Tuning a minibinder against a bacterial MbtH domain protein

The target, a bacterial MbtH domain protein: MNELVQRLAAEKHPVIVGGSRPTLEEFKKRVEELEYVFLTFTETRGGTDLGVRLDKKACDLSQADFQQGKGNLHLEGTLTLNYVPVRCVADIDLSTLSGSGRLIPLEEARI

The starting design, a minibinder of 91 residues: NHEVRRLDKLLTEIEVVKNTLQQKLKFTQNEIERLQIELKKAKKSGSGKVKAIQAKLKKLFARRAILQAQVYTMLIMALIVAIKLQIAKNQ

Folding the sequences together gives this model.
């Protein structure tokens, strides 16, 4: 399995809301309307920017207040990283647009 | 829906290209850090290698900047395709 995937799957790591214009307003649109968000794993060399296709049924927005810019957002979704299909699980603090996340390899778990 | 399937596939392809560029960026950063250690050693020992290491670092800094810009471009492209994909899903 790819070393980056193994590292990001082994434990939770710091993440920030990523992508172009990572403002609270844009993040809200990406979560609610696009169902596609960018997260950056900051503790890898060069950083690791991921586009995550949200699984809305697994996300929990009940503790998030986008109008006041506070609360916690639980996100789950899928992506392919270095040809490895993975699930991304992350918790984001809206007041900082940062939190923690990890990957769950889907194919590697079957070996 | 053919358009949804086409855009989904396109988004996946953009993500693959972006991940490849990120791997190159990581490799470039690793080389920079390795050479920065070697530069420190060369300066302490008075080695004649200092100029050569500095020249290599200059090239790697330029490569890092190009790769960073390319990753950012892919993020913008992914966002554009994701918007189009969501519009297509709502039709």
């Amino acid at each position: 399995m790819n070393e980056l995937v193994q590292r990001l799957a082994a434990e939770k790591h710091p993440v920030i809301v990523g992508g172009s214009r990572p403002t609270l307003e844009e993040f809200k649109k990406r979560v609610e309307e696009l169902e596609y968000v960018f997260l950056t794993f900051t503790e890898t060399r060069g950083g690791t920017d991921l586009g995550v296709r949200l699984d809305k049924k697994a996300c929990d927005l009940s503790q998030a207040d986008f109008q006041q810019g506070k609360g916690n957002l639980h996100l789950e979704g899928t992506l392919t990283l270095n040809y490895v299909p993975v699930r991304c699980v992350a918790d984001i603090d809206l007041s900082t647009l940062s939190g923690s996340g990890r990957l769950i390899p889907l194919e590697e778990a079957r070996i | 829906n053919h358009e949804v399937r086409r855009l989904d596939k396109l988004l996946t392809e953009i993500e693959v290209v972006k991940n490849t560029l990120q791997q190159k960026l990581k490799f470039t950063q690793n080389e920079i850090e390795r050479l920065q250690i070697e530069l420190k050693k060369a300066k302490k020992s008075g080695s004649g290698k200092v100029k050569a290491i500095q020249a290599k670092l200059k090239k790697l800094f330029a490569r890092r900047a190009i790769l960073q810009a390319q990753v950012y471009t892919m993020l913008i492209m992914a966002l554009i395709v994701a918007i189009k994909l969501q519009i297509a899903k709502n039709q």

The site centres on the target's strands, which present Y36, F38, D49 and R53. Nearby are a target helix carrying R30 and L34, and loops carrying S20, R45, G46 and G47. All structures and binding effects here are computed rather than measured, and may be mistaken.

The binder meets this surface with two helices. On helix 1, D8 and E15 form salt bridges with target R53, L11 rests against target Y36 and R53, and K18 and Q22 hydrogen-bond to the backbone of target D49. Helix 2 lays L75, A78 and L79 over target F38. Each variant is made from the running best, which at first is the starting design. Mutations always refer to the binder.

Introduced into the running best, L11R, T12E and Q22H produce a large predicted loss in binding. All sit on helix 1, where L11 lies against target R53, T12 hydrogen-bonds to it, and Q22 reaches the target backbone. The variant cannot be placed reliably, so its contacts are unknown. An arginine next to target R53 could be repelled, though the other mutations may share the blame.

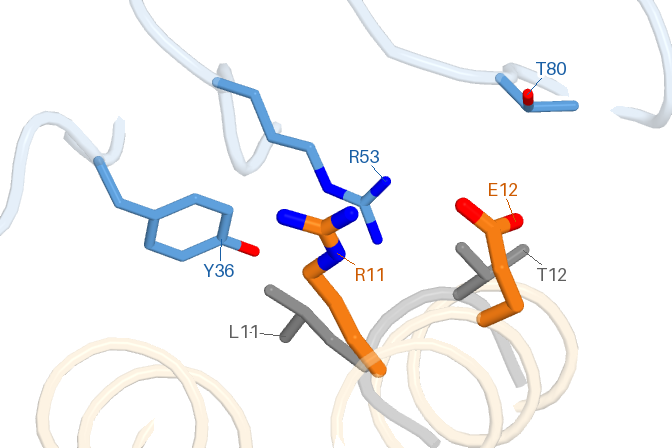
T12E and L11R are overlaid near target Y36, R53 and T80, with old side chains in gray, new ones in orange and target residues in blue. In every panel, a dashed line is a polar contact in that particular model; the discussion ignores those that don't recur across predictions.

Binding is next evaluated for Q22Y and E33D, which are predicted to help. On helix 1, Y22 trades the glutamine's backbone hydrogen bond for packing against target T40, G47 and D49, while the shorter D33 gives up a salt bridge to target R45. Binder K18 gains contact with target F38 and a salt bridge to target D49, and binder N19 leaves target L81. The added contacts plausibly outweigh the losses. Both mutations carry forward as the new running best.

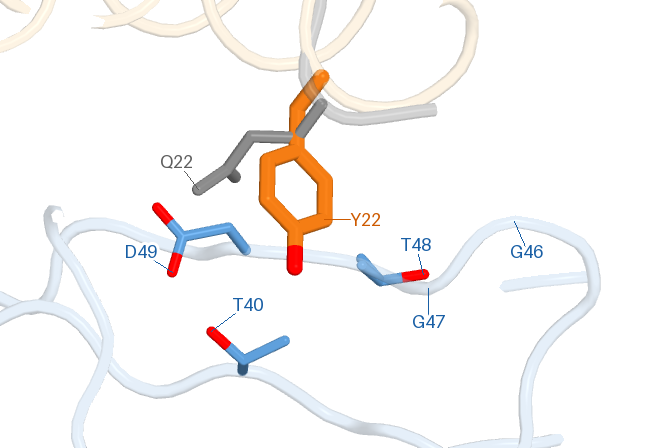
Q22Y is overlaid beside target T40, G47 and D49.

Checked in silico, L11E, Y72R and L79E look like a major downgrade. In the running best, L11 covers target Y36 and R53, L79 covers target R30 and F38, and Y72 only grazes target S20. No dependable complex emerges for the variant. Each new glutamate has a target arginine nearby, but charge may be a poor substitute for leucine against aromatic rings.

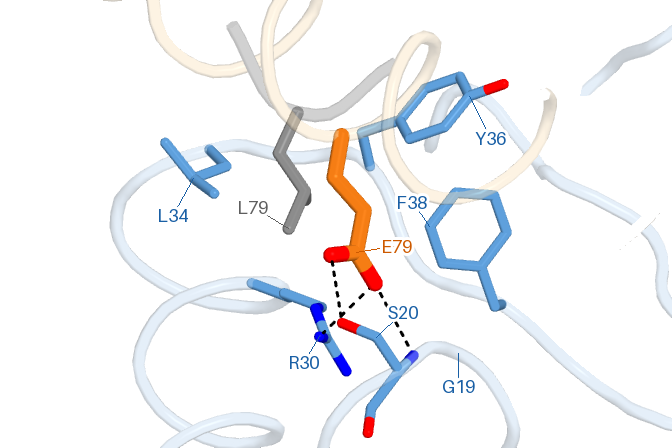
L79E is shown with target R30, L34, Y36 and F38.

Relative to the running best, D8E, F27S and Y72N make a much poorer predicted binder. D8 holds target R53 through a salt bridge and a backbone hydrogen bond, whereas the longer E8 hardly reaches it despite having the same charge. S27 loses the phenylalanine's packing on target R45 and G46, and N72 lets go of target S20. Binder K18 also loses its recent gains. New hydrogen bonds from binder N19 and Y22 to the target backbone apparently cannot compensate.

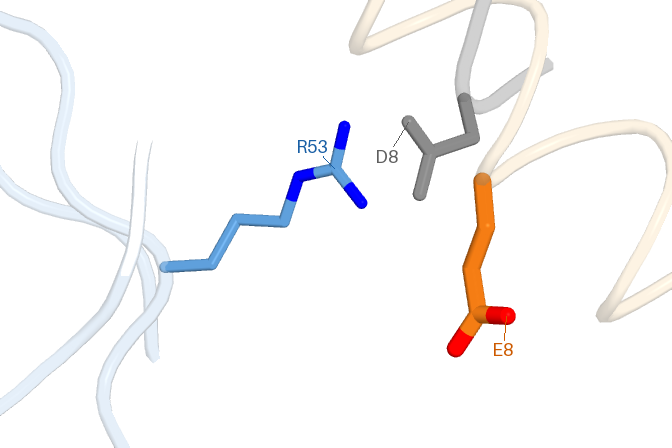
D8E is shown next to target R53.

With L11R, E15D and L75I, the binder is expected to bind far less tightly. L11 and E15 both engage target Y36 and R53, while L75 on helix 2 sits against target G19 and F38. The variant's placement is uncertain, so any explanation is tentative. Aspartate may be too short to do the glutamate's job, arginine brings a like charge to target R53, and isoleucine's branching may alter the fit.

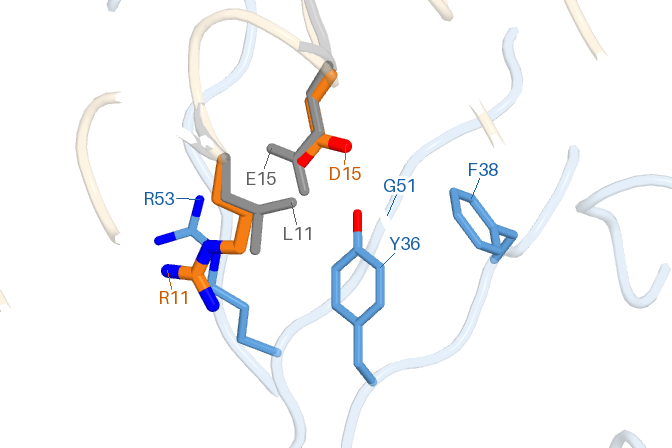
E15D and L11R are overlaid near target Y36, F38 and R53.

Introducing D8K, A78F and L79Q produces a steep drop in predicted binding. D8K reverses the charge that pairs with target R53. On helix 2, A78F puts a bulky ring where alanine just brushes target Y36 and F38, and L79Q makes a neighbour of target F38 polar. Repulsion, crowding and lost hydrophobic contact are all plausible, but there is no trustworthy bound structure to tell them apart.

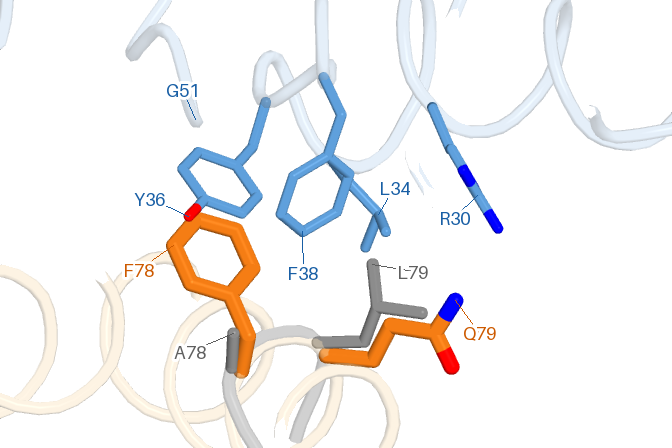
L79Q and A78F are overlaid near target R30, L34, Y36 and F38.

Evaluated together, Y72Q and I76R are predicted to hurt binding. Q72 loses the tyrosine's light touch on target S20, and position 76 makes no lasting contact as either isoleucine or arginine. Over on helix 1, E15 loses its salt bridge to target R53. That could matter, but the contacts do not explain how these helix 2 mutations would cause it.

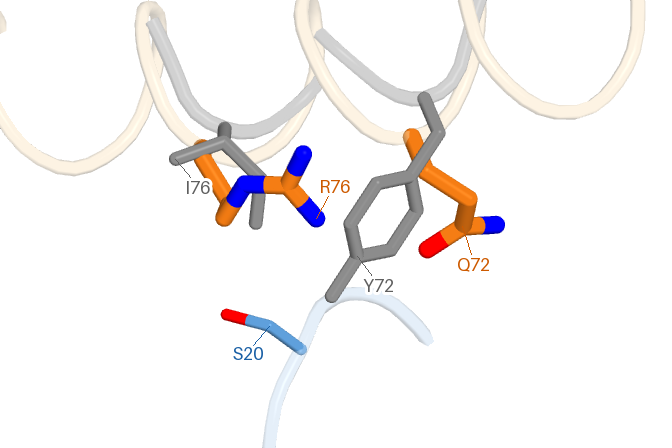
Y72Q and I76R are overlaid near target S20.

In silico, D8K, K18H and Y22F look like a severe downgrade. The original residues span much of helix 1: D8 pairs with target R53, K18 pairs with target D49, and Y22 lies across target T40, G47 and D49. The variant finds no convincing position. Lysine at 8 and a shorter, mostly neutral histidine at 18 would probably break those charge pairs, which leaves the effect of removing the tyrosine hydroxyl unknown.

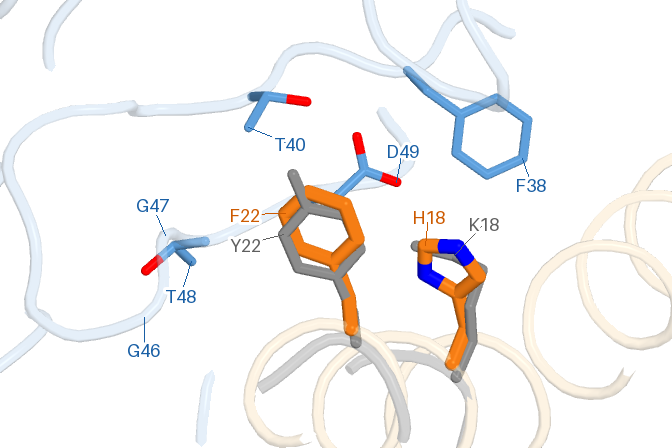
Y22F and K18H are overlaid near target F38, T40, G47 and D49.

Compared with the running best, Y22Q, A55E and L79A give a far poorer binder in the prediction. They remove the ring beside target G47 and D49, add a charge at a position with no steady target contact, and trim the leucine that meets target R30 and F38. The new contacts cannot be read with confidence. A gap over target F38 is a reasonable suspect, although L79A is not tested alone.

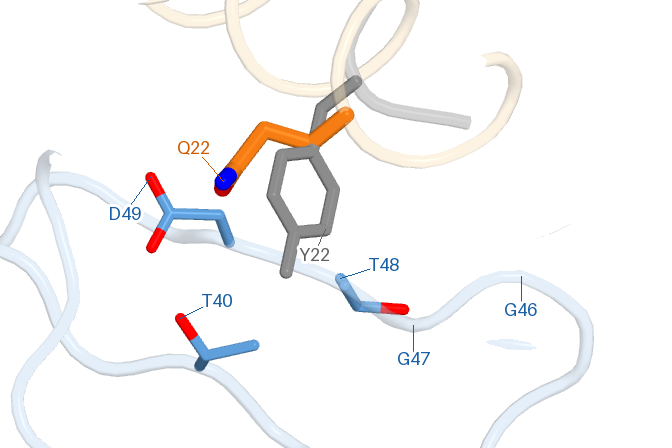
Y22Q is overlaid beside target T40, G47 and D49.

With F27E and Y72Q, the binder is expected to bind less tightly. Q72 skims target S20 much as the tyrosine does, but E27 loses the ring's packing on target R45 and G46 and forms no steady salt bridge in return. This suggests that a broad side chain suits this part of the loop better than a complementary charge.

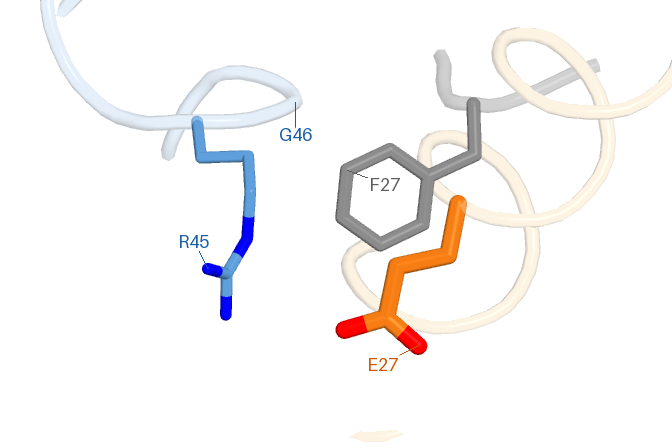
F27E is shown with target R45 and G46.

Placed in the running best, D8E, L11Y and A82V produce a large loss in computed binding. D8 pairs with target R53, A82 on helix 2 touches target Y36, and L11 contacts both. Every replacement is larger than the residue it displaces, so the variant may overfill a snug patch, though its bound arrangement is too uncertain to confirm that.

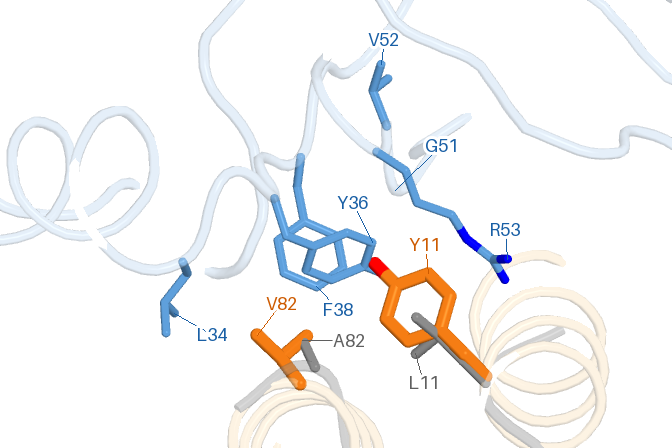
L11Y and A82V are overlaid near target L34, Y36, F38 and R53.

Binding is evaluated for L11Q, F27E and A78Y, which are predicted to hurt it badly. Polar side chains replace the leucine on target Y36 and R53 and the phenylalanine on target R45 and G46. Meanwhile, a tyrosine must fit where alanine faces target Y36 and F38. No reliable complex results, perhaps because helix 1 loses packing while helix 2 gains too much bulk.

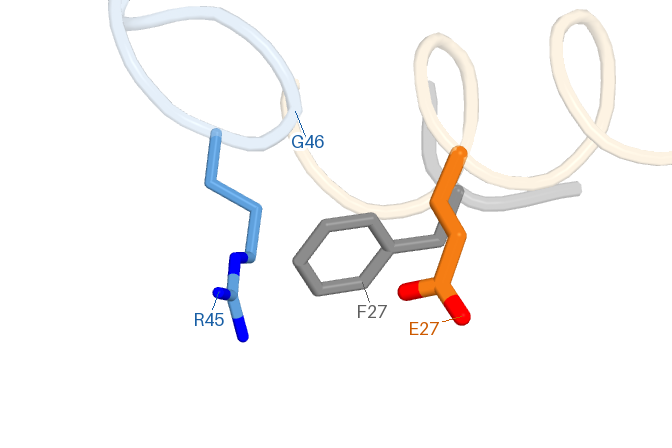
F27E is overlaid beside target R45 and G46.

Checked computationally, L11E and Q86R look like a big downgrade. In the running best, Q86 on helix 2 lies against target E35, so an arginine there might offer a favorable charge pair. The variant settles into no clear position, however. A likely cost is the carboxylate at 11, which would have to shed water to sit on target Y36 as leucine does.

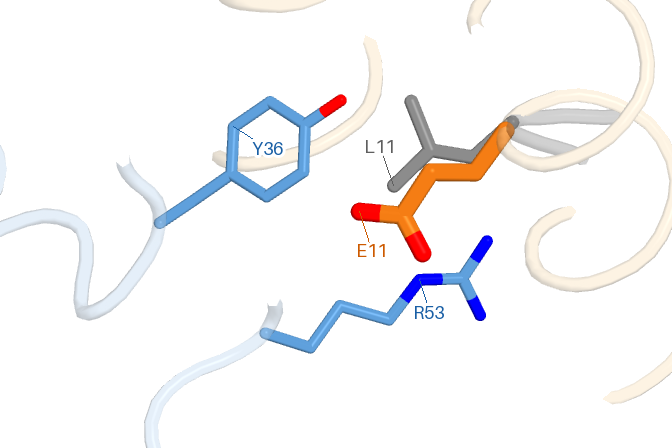
L11E is overlaid beside target Y36 and R53.

Relative to the running best, E15A and F27V make a much weaker predicted binder. E15 packs against and hydrogen-bonds to target Y36, and forms a salt bridge with target R53. Alanine can supply neither polar interaction, and valine offers target R45 and G46 less surface than F27 does. Both losses may count, but the variant's own contacts remain unresolved.

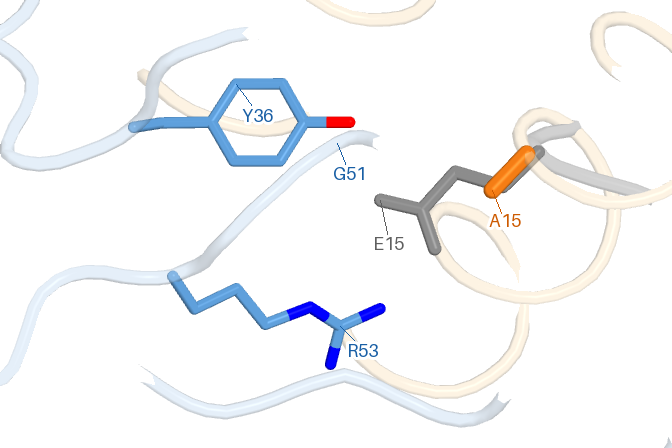
E15A is overlaid near target Y36, G51 and R53.

With L11M and Y72K, the binder is expected to bind much less tightly. L11 fits against target Y36 and R53, Y72 lightly meets target S20, and the variant has no well-defined bound position. Methionine is still hydrophobic, so leucine's branched shape may matter. The lysine's charge or the missing ring at 72 could also be responsible.

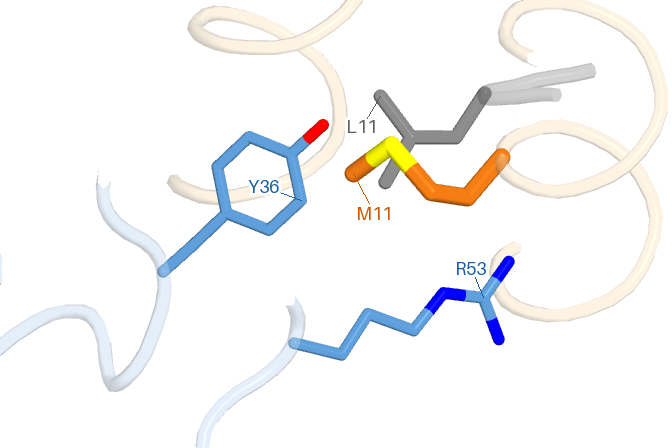
L11M is shown with target Y36 and R53.

Introduced into the running best, Y22Q, V71I and I76R produce a large predicted gain in binding. In place of the tyrosine's packing, Q22 hydrogen-bonds to the backbone of target G47 and rests on target T48. On helix 2, I71 and R76 make faint new contacts with target D49 and S20, respectively. Binder L25 and Q29 now lie against target G46, and binder D33 forms a salt bridge with target R45. In exchange, binder K18 loses its packing on target F38 and its salt bridge to target D49, and binder L75 leaves target G19.

A closer fit between helix 1 and the target's R45 to G47 loop may explain the gain. No single mutation can take the credit: Y22Q and I76R each appear in a poorer variant above, and V71I is never tested alone. All three carry forward.

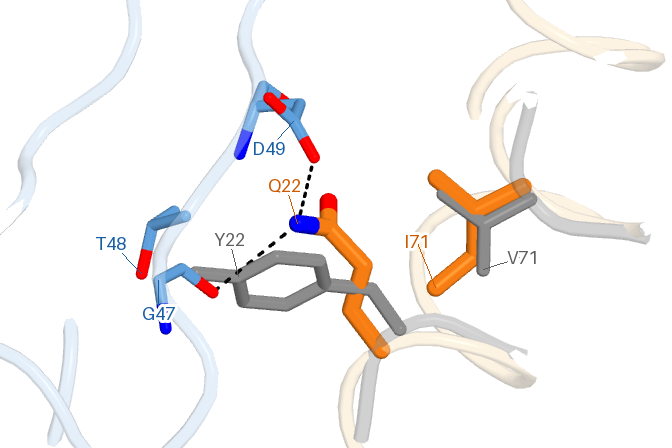
Y22Q and V71I are overlaid near target G47, T48 and D49.

That variant is the best design overall: NHEVRRLDKLLTEIEVVKNTLQQKLKFTQNEIDRLQIELKKAKKSGSGKVKAIQAKLKKLFARRAILQAQIYTMLRMALIVAIKLQIAKNQ

It has a confidently modelled interface and is predicted to bind far better than the start. Because position 22 is glutamine again, it differs from the start only by E33D, V71I and I76R.

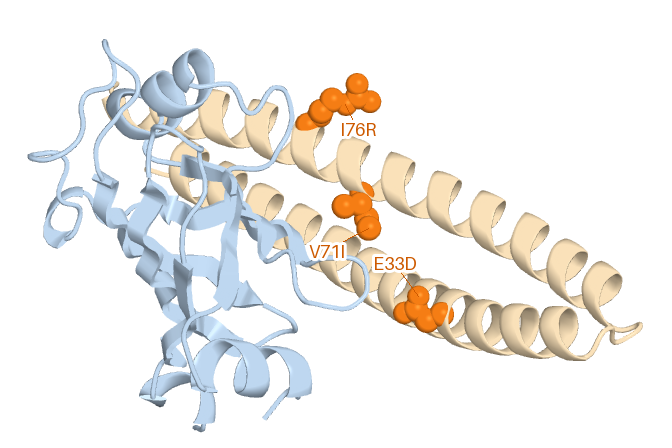
The whole final complex is shown with the target in pale blue, the binder in pale orange and the side chains that differ from the start as orange spheres.

So what does this target want from a binder? Around target Y36 and R53, the predictions favor an aspartate at 8 for the salt bridge, a leucine at 11 for packing, and hydrogen bonds from T12 and E15. Every variant that replaces L11 fares far worse, though always alongside other mutations. Over target F38 and Y36, they favor a hydrophobic face on helix 2, with leucines at 75 and 79 and small alanines at 78 and 82. Along target R45 to D49, the best design uses K18 and Q22 to hydrogen-bond to the backbone, L25 and Q29 to pack against the loop, and N30 and D33 to hold the arginine.

The predictions disfavor combinations that put a positive charge near target R53, make 11 or 79 polar, shorten E15, enlarge the alanines, or remove the rings at 27 and 72. Position 22 appears more adaptable, with tyrosine and glutamine each part of an improvement, so it is best judged together with the rest of the interface.